# Shaping a minibinder against an OmpR/PhoB-type domain

A phenylalanine, with its flat, nonpolar ring, sits on a helix of the target, a bacterial OmpR/PhoB-type domain-containing protein. A 66-residue minibinder was varied against this protein in rounds, with a script applying each set of changes to the running best. Every structure and binding effect described here was computed, and none was measured.

Target sequence: MLILTFEDSEEEILNHIISCVNTGARAFQVIENAKTNLSFNGLEIDNINRLVRKQKQEIDLTFTEFEILYLLANNLGRVFSKEQIYDIVWKESYSGDYNIVMSHIRNLREKIEDNPSKPIYIQTVWGVGYRFNKNLSSGL

Starting binder: MTLTINIERRPLPPEPGGPDHYYLMRLIFARPGRDELLIIDVEYDSEAVARRRARRVRRYVEELNQ

This is the structural model for those sequences.
Amino acid sequence: MLILTFEDSEEEILNHIISCVNTGARAFQVIENAKTNLSFNGLEIDNINRLVRKQKQEIDLTFTEFEILYLLANNLGRVFSKEQIYDIVWKESYSGDYNIVMSHIRNLREKIEDNPSKPIYIQTVWGVGYRFNKNLSSGL
Amino acid sequence: MTLTINIERRPLPPEPGGPDHYYLMRLIFARPGRDELLIIDVEYDSEAVARRRARRVRRYVEELNQ
């Protein structure tokens, strides 16, 4: 076994993986520091398996609903505008109606909030956008 | 090191003569001693290419774990 330096073990592995996948790719992105599992007042988000549980019961989210939820939950307290959510989740510039984001937020709230009219997870910051509530305790 | 691979078909905006979809390959690495994931997202035009590249990465990770 070769003894590798900290930089050798991580940078060389990453570079090798990139070389394996880069040929024929349209694009690629490396995301560091993604958490494996997020938990907030009985809402659990499993980023590996793309599963969401509320009170230990699985919730069936669409691809887009999961992407929005994870974007917000992985950035606690940060406010994202409709335009920012769209640009990040759909990965394109869109000149149409950003109100599609509002429809997805409504549907997401219907699935994860105890009371969608008084949400505790996904908060509206009126005139600005949406955020995940930073004051939720981990676990119960 | 633990590797999870997901390949998913995703739509593209329609363009004349252009493709209407692509394949997103998400490589998720759980590294020993780390709380955070390393995620690599790669986009391909072809599912066959995505699956071929996934096999190469999986083999490499298996060799690293020996």
């Amino acid at each position: 076994m070769l003894i590798l330096t900290f930089e050798d073990s991580e940078e060389e592995i990453l570079n090798h993986i990139i070389s394996c996948v880069n040929t024929g790719a349209r694009a690629f992105q490396v995301i560091e520091n993604a958490k494996t599992n997020l938990s907030f007042n009985g809402l659990e988000i499993d980023n590996i398996n793309r599963l969401v549980r509320k009170q230990k019961q699985e919730i069936d989210l669409t691809f887009t609903e999961f992407e929005i939820l994870y974007l917000l939950a992985n950035n606690l307290g940060r406010v994202f505008s409709k335009e920012q959510i769209y640009d990040i989740v759909w990965k394109e510039s869109y000149s149409g109606d950003y109100n599609i984001v509002m429809s997805h937020i409504r549907n997401l709230r219907e699935k994860i909030e105890d009371n969608p009219s008084k949400p505790i997870y996904i908060q509206t910051v009126w005139g600005v956008g949406y955020r995940f509530n930073k004051n939720l305790s981990s676990g119960l | 090191m633990t590797l999870t691979i997901n390949i998913e078909r995703r739509p593209l905006p329609p363009e004349p003569g252009g493709p209407d979809h692509y394949y997103l390959m998400r490589l998720i690495f759980a590294r020993p001693g780390r709380d955070e994931l390393l995620i690599i997202d790669v986009e391909y035009d072809s599912e066959a290419v995505a699956r071929r590249r996934a096999r190469r990465v999986r083999r490499y990770v298996e060799e690293l774990n020996q």

Changes always refer to the binder, and target residues are identified as such.

## The binder's sheet and helix

Round 1 combined p.Glu36Leu in a loop with p.Ile40Ser and p.Val42Glu in the third strand. The starting binder could not be placed reliably, so the old residues had no assignable contacts. For this variant, predicted binding deteriorated. Its placement was also uncertain, leaving no structural explanation, and the start remained the running best.

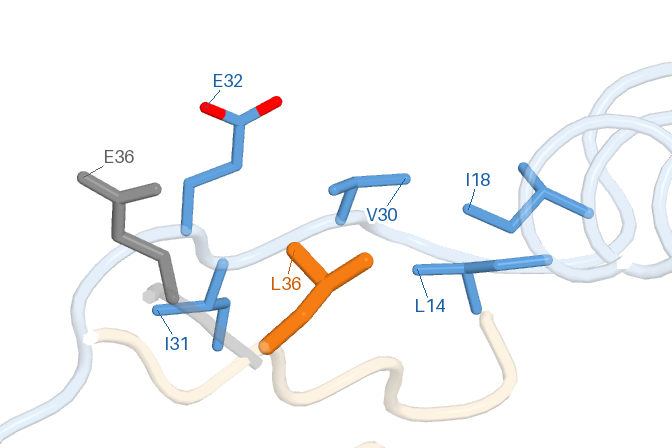
The p.Glu36Leu change near target Ile31 and Glu32, with the old binder laid onto the new pose, the old side chain gray, the new one orange and target residues blue. In every panel, a dashed line is a polar contact in that particular model; the description keeps to bonds found in a majority of the models.

Round 2 introduced p.Glu8Tyr in the first strand, where the glutamate had no known partner. Predicted affinity improved, and the change was kept. The binder now had a credible pose, with Tyr8 hydrogen-bonded to target Arg50 and resting against both that residue and target Phe63. Tyrosine probably suited this mixed surface by offering a polar tip on a broad ring.

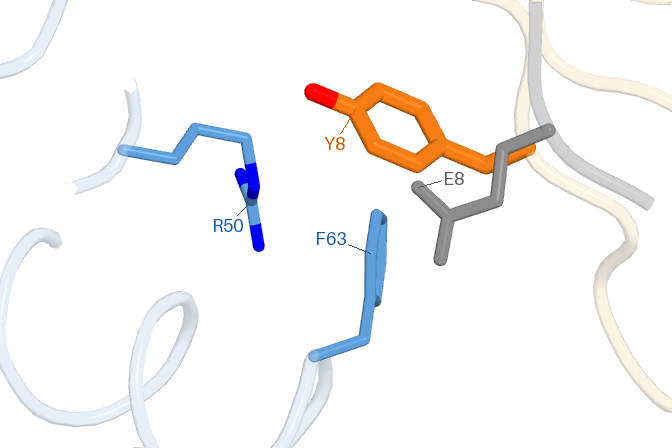
The p.Glu8Tyr change beside target Arg50 and Phe63.

Round 3 made p.Leu27Phe in the second strand, with p.Arg53Ile and p.Val57Lys in the helix. Leu27 had grazed target Ile17 and Val21, and Val57 had leaned on target Ile17. Arg53 had touched target Val21 and hydrogen-bonded to the target backbone at Cys20 and Thr23. Our model estimated that the set greatly diminished binding, and it was dropped. No reliable pose survived. A charge placed against a nonpolar patch may have contributed, as may the removal of arginine's hydrogen-bond donors.

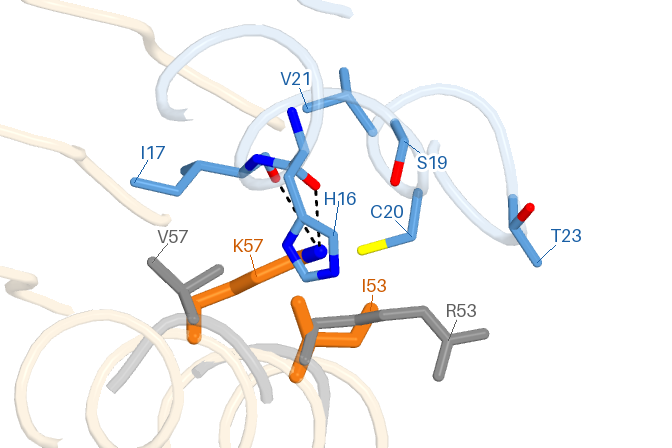
The p.Val57Lys and p.Arg53Ile changes near target Ile17, Cys20, Val21 and Thr23.

Round 4 tried p.Asn6Pro in the first strand, p.Asp41Arg in the third and p.Val57Ile. Asn6 had brushed target Ile48, Asp41 had paired backbones with target Gln29, and Val57 had touched target Ile17. The modelled grip neither tightened nor loosened appreciably, so the running best stood. Pro6 had no steady partner, while Arg41 kept the backbone bond but approached the like charge of target Lys91. Ile57 additionally reached target Cys20 and Val21, so gains and losses may have cancelled.

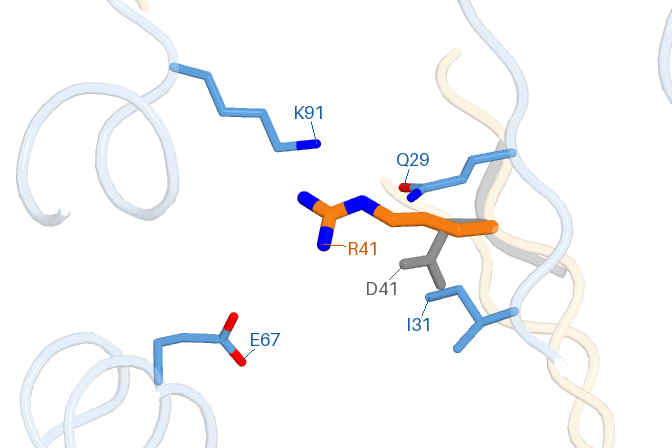
The p.Asp41Arg change among target Gln29, Ile31, Glu67 and Lys91.

## The second strand

Round 5 made p.Leu24Phe, replacing a leucine that scarcely reached target Phe63. For this variant, predicted binding improved greatly, and it became the running best. Phe24 settled against target Phe63, suggesting that the larger aromatic side chain filled a gap. New hydrogen bonds also joined binder Tyr22 to target Arg26, and binder Arg26 to the backbone of target Ile48.

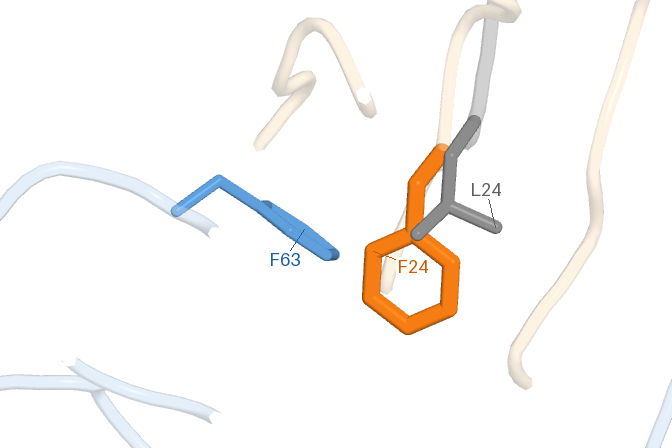
The p.Leu24Phe change beside target Phe63.

Round 6 tested p.Arg26Tyr, where the binder's arginine had hydrogen-bonded to the backbone of target Asn47 and Ile48. Computed affinity worsened sharply, and the arginine stayed. The tyrosine instead lay against target Arg50 and bonded to target Glu67. These contacts apparently could not replace those of arginine, whose several donors suit exposed backbone carbonyls in a loop.

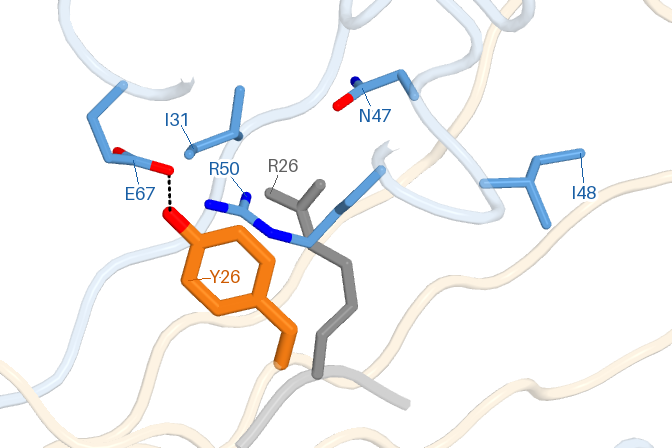
The p.Arg26Tyr change near target Asn47, Ile48, Arg50 and Glu67.

## The third strand and its surroundings

Round 7 combined the loop changes p.Glu15Ser and p.Glu36Arg with p.Ile39Leu in the third strand. Glu15 had no steady partner, and Glu36 had touched target Asn33 near the like charge of target Glu32. Ile39 had paired backbones with target Ile31 and contacted target Ile31 and Ile48. Our model estimated that the set boosted binding, and all three were carried forward.

Leu39 kept those contacts and added target Ala34, which also gained a backbone bond with binder Leu37. Ser15 remained free, while Arg36 touched target Asn33 and the similarly charged Lys35. Better strand pairing was a plausible cause, although no change was isolated.

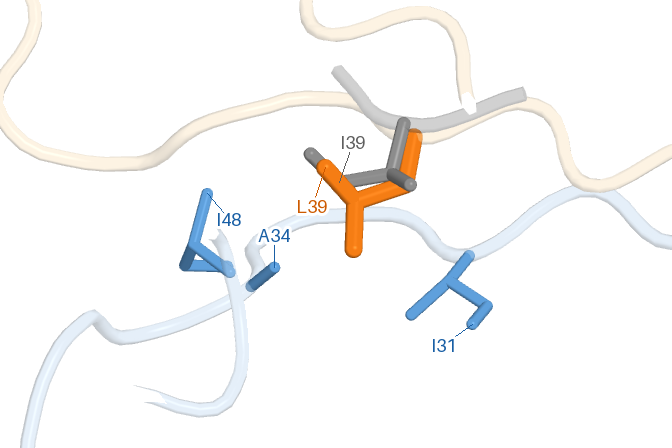
The p.Ile39Leu change among target Ile31, Ala34 and Ile48.

Round 8 made p.Leu38Ile, where the leucine had nestled against target Phe6, Leu14 and Glu32. The predicted grip stayed about the same, and the change was not kept. Of those partners, Ile38 retained only Leu14, but a new salt bridge between binder Arg31 and target Glu32 may have compensated.

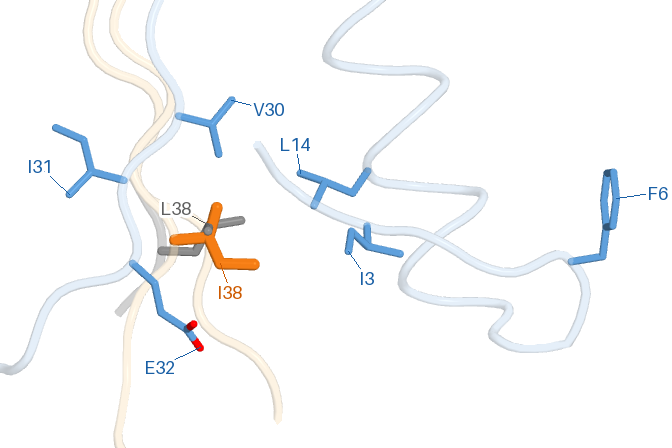
The p.Leu38Ile change near target Phe6, Leu14 and Glu32.

Round 9 joined p.Tyr44Leu at the strand's end to p.Arg53Asn and p.Tyr60Val in the helix. Tyr44 had bonded to the backbone of target Val21 and covered target Gly24 and Ala25. Arg53 had engaged target Cys20 and Thr23, and Tyr60 had spanned target Ile13, His16 and Ile17. For this variant, predicted binding deteriorated severely, and it was discarded. Leu44 touched only target Ala25, Asn53 made glancing contacts, and Val60 met target His16 and Cys20. The shorter side chains probably gave up too much packing and hydrogen bonding together.

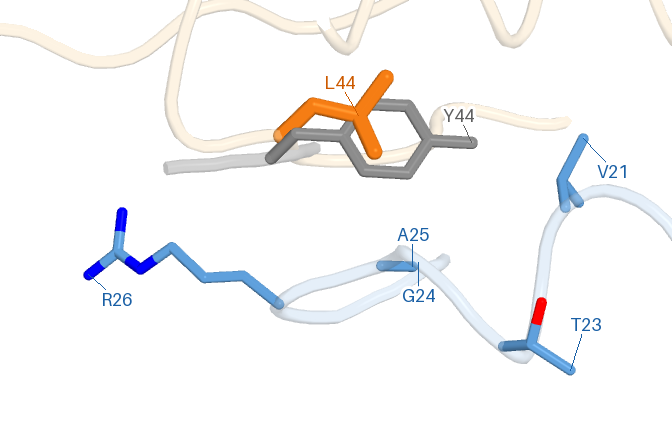
The p.Tyr44Leu change near target Val21, Gly24 and Ala25.

Round 10 tested p.Arg36Asn, where the arginine had rested on target Asn33 and Lys35. Predicted affinity was roughly maintained, and the running best was unchanged. Asn36 hydrogen-bonded to target Asn33 and left target Lys35, apparently an even trade.

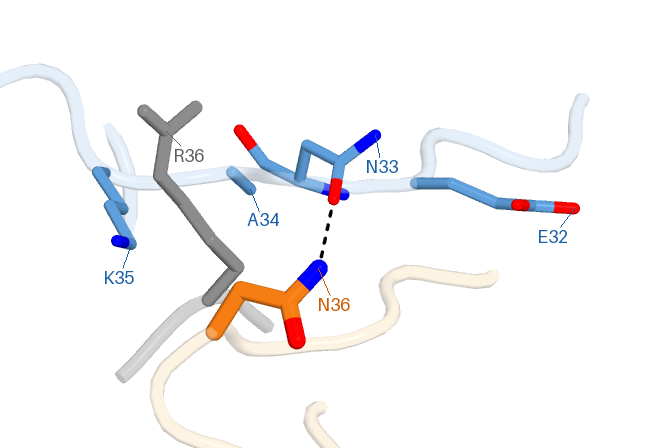
The p.Arg36Asn change beside target Asn33 and Lys35.

## Across the sheet and its loops

Round 11 made p.Arg10Asn in the first strand, p.Ile28Phe in the second and p.Arg31Ser in a loop. Arg10 had touched target Phe63, bonded to the backbone of target Trp90 and formed a salt bridge with target Glu92. Ile28 had contacted target Ile48, and Arg31 had paired with target Glu10. Our model estimated that the set diminished binding, and it was rejected. Phe28 reached target Asn47 as well, but Asn10 kept only target Phe63 and Ser31 had no lasting contact. The lost polar links were a likely cost.

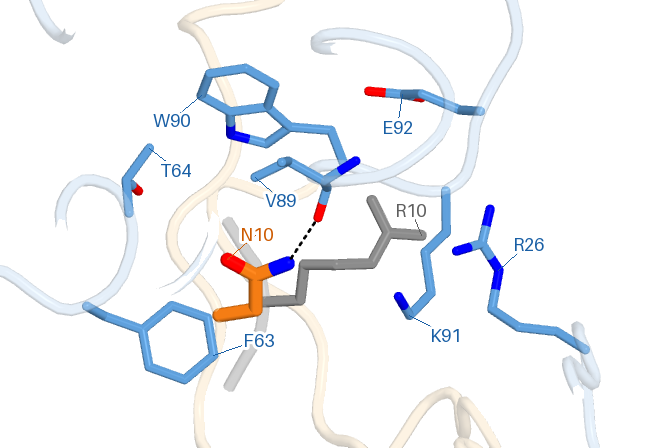
The p.Arg10Asn change near target Phe63, Trp90 and Glu92.

Round 12 combined p.Leu39Ile and p.Asp41Arg. The old residues had paired backbones with target Ile31 and Gln29, respectively, and Leu39 had also packed against target Ile31, Ala34 and Ile48. The modelled grip loosened greatly, and neither change was kept. Both backbone bonds survived, but Ile39 packed only against target Ala34. Arg41 gained a salt bridge with target Glu67, while binder Arg10 and Pro13 lost contacts with target Trp90. Since round 4 had tolerated Arg41 alongside Ile39, undoing the leucine was a reasonable suspect, though an unproven one.

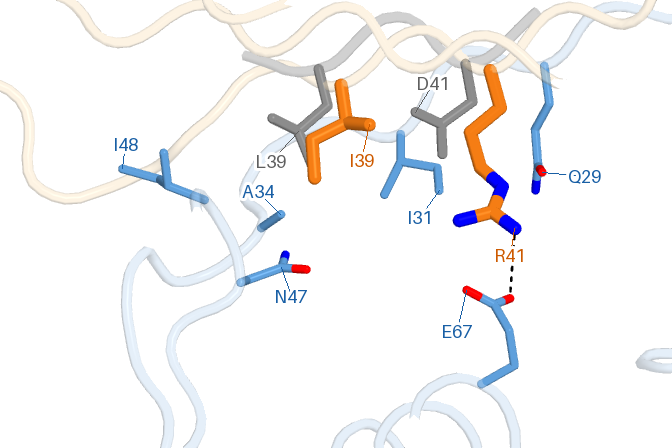
The p.Leu39Ile and p.Asp41Arg changes near target Gln29, Ile31, Ala34 and Glu67.

Round 13 tried p.Tyr22Trp in the second strand with p.Arg36Leu. Tyr22 had lain against target Arg26 and hydrogen-bonded to it, while Arg36 had touched target Asn33 and Lys35. For this variant, predicted binding persisted essentially unchanged, and it was set aside. Trp22 still covered target Arg26 but bonded to target Glu92, and Leu36 kept target Asn33. One aromatic ring seemed able to stand in for the other.

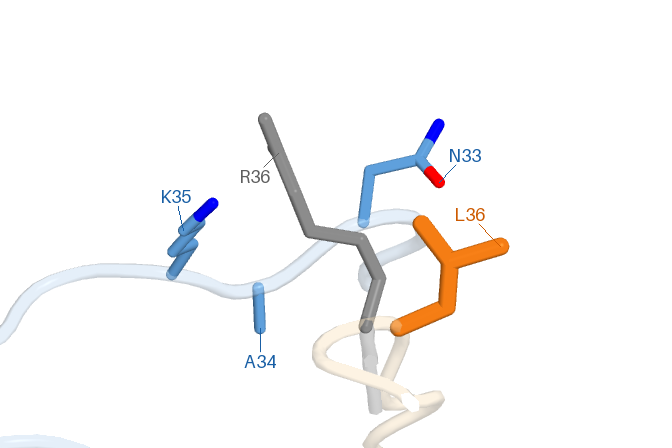
The p.Arg36Leu change beside target Asn33, Ala34 and Lys35.

Round 14 tested p.Arg10Met alone, replacing the arginine that reached target Phe63, Trp90 and Glu92. Computed affinity worsened markedly, and Arg10 was retained. Methionine preserved the contact with target Phe63 but made neither the hydrogen bond nor the salt bridge. As with asparagine in round 11, packing without a charged tip appeared insufficient.

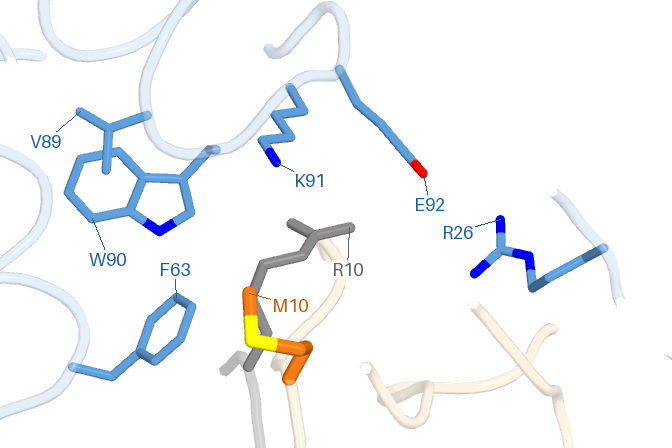
The p.Arg10Met change near target Phe63, Trp90 and Glu92.

Round 15 made p.Tyr22Arg with the loop changes p.Leu12His and p.Asp45Val. Leu12 had skimmed target Trp90 and Glu92, while Tyr22 and Asp45 had both held target Arg26, the latter by a salt bridge. Our model estimated that the set strongly diminished binding, and it was dropped. Arg22 turned to target Trp90, Lys91 and Glu92, and His12 and Val45 made only faint contacts. Releasing target Arg26 may have been costly, as may the lost packing between binder Phe24 and target Phe63.

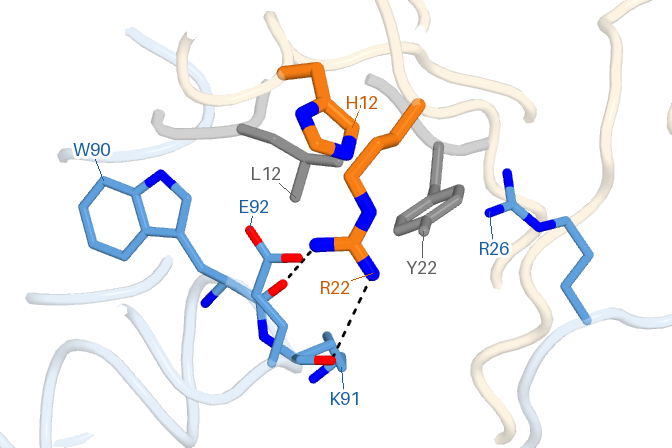
The p.Tyr22Arg and p.Leu12His changes near target Arg26, Trp90, Lys91 and Glu92.

## The second and third strands together

Round 16 combined p.Leu27Tyr and p.Leu37Ile. Leu27 had touched target Val21, while Leu37 had paired backbones with target Asn33 and Ala34 and contacted target Ile48. The predicted grip tightened, and both changes were kept. Tyr27 stayed on target Val21, and Ile37 lost the bond to target Ala34 but added packing against target Lys35. Salt bridges formed from binder Arg31 to target Glu32 and from binder Arg34 to target Glu10, so the benefit may have been partly indirect.

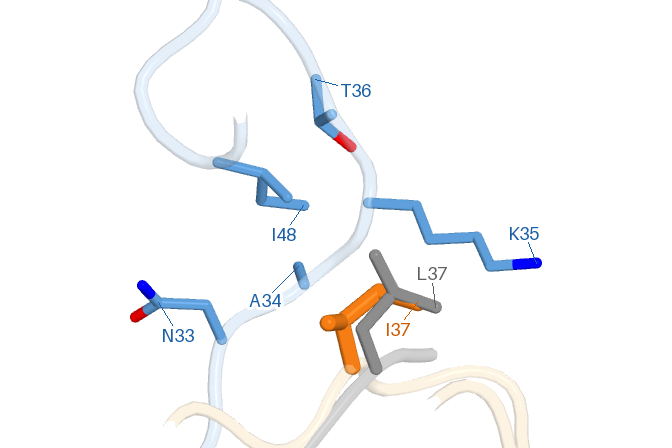
The p.Leu37Ile change among target Asn33, Ala34, Lys35 and Ile48.

Round 17 made p.Phe24Val and p.Tyr44Trp. Phe24 had rested on target Phe63, and Tyr44 had covered target Gly24 and Ala25 while bonding to the backbone of target Val21. For this variant, predicted binding deteriorated, and the running best stood. Val24 hardly reached its partner, and Trp44 packed against all three residues without the hydrogen bond. Either loss could have accounted for the decline.

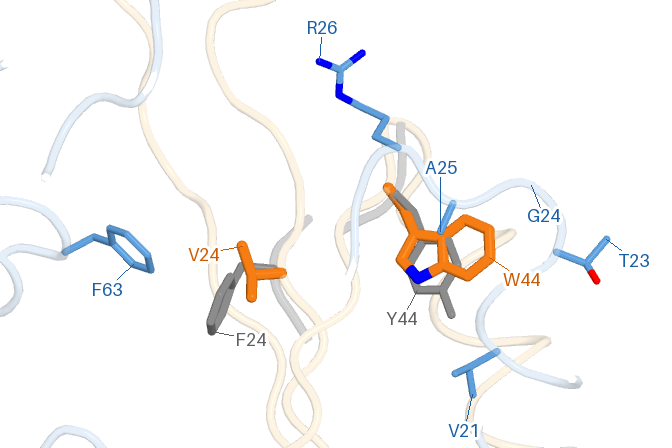
The p.Tyr44Trp and p.Phe24Val changes with target Val21, Gly24, Ala25 and Phe63.

## The whole interface

The best design overall came from round 16 and carried p.Glu8Tyr, p.Glu15Ser, p.Leu24Phe, p.Leu27Tyr, p.Glu36Arg, p.Leu37Ile and p.Ile39Leu. It had a confidently modelled interface and was predicted to bind far better than the start.

Final binder: MTLTINIYRRPLPPSPGGPDHYYFMRYIFARPGRDRILLIDVEYDSEAVARRRARRVRRYVEELNQ

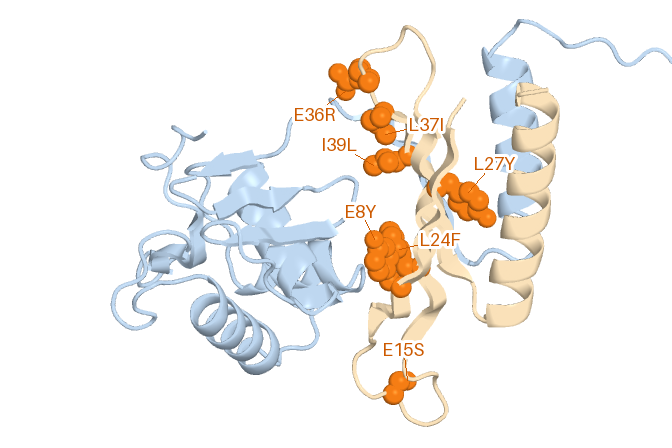
The final complex, with the target pale blue, the binder pale orange and side chains that differ from the start as orange spheres.

The predictions favored a binder whose third strand paired with the target backbone, through positions 37, 39, 41 and 43, along target Asn33, Ile31, Gln29, Ala27 and Arg26. The clearest side-chain gains came from the aromatic Tyr8 and Phe24 against target Phe63. Arginine was favored at binder positions 10 and 26, probably for its long polar reach, although Arg10 showed only packing in the final model.

Evidence from combined changes was less direct. It supported leucine at binder position 39, tyrosine at 44, an aromatic ring at 22 with aspartate at 45 beside target Arg26, and the pair Tyr27 and Ile37. Along the target helix bearing Ile17 and Cys20, it supported binder Arg53, Tyr60 and a nonpolar residue at 57. Binder position 36 accepted varied chemistry.

The predictions disfavored sets that shortened the large contact residues or put a charge at binder position 57. They also repeatedly disfavored giving up established side-chain hydrogen bonds to the target backbone, even when the replacement made new contacts elsewhere.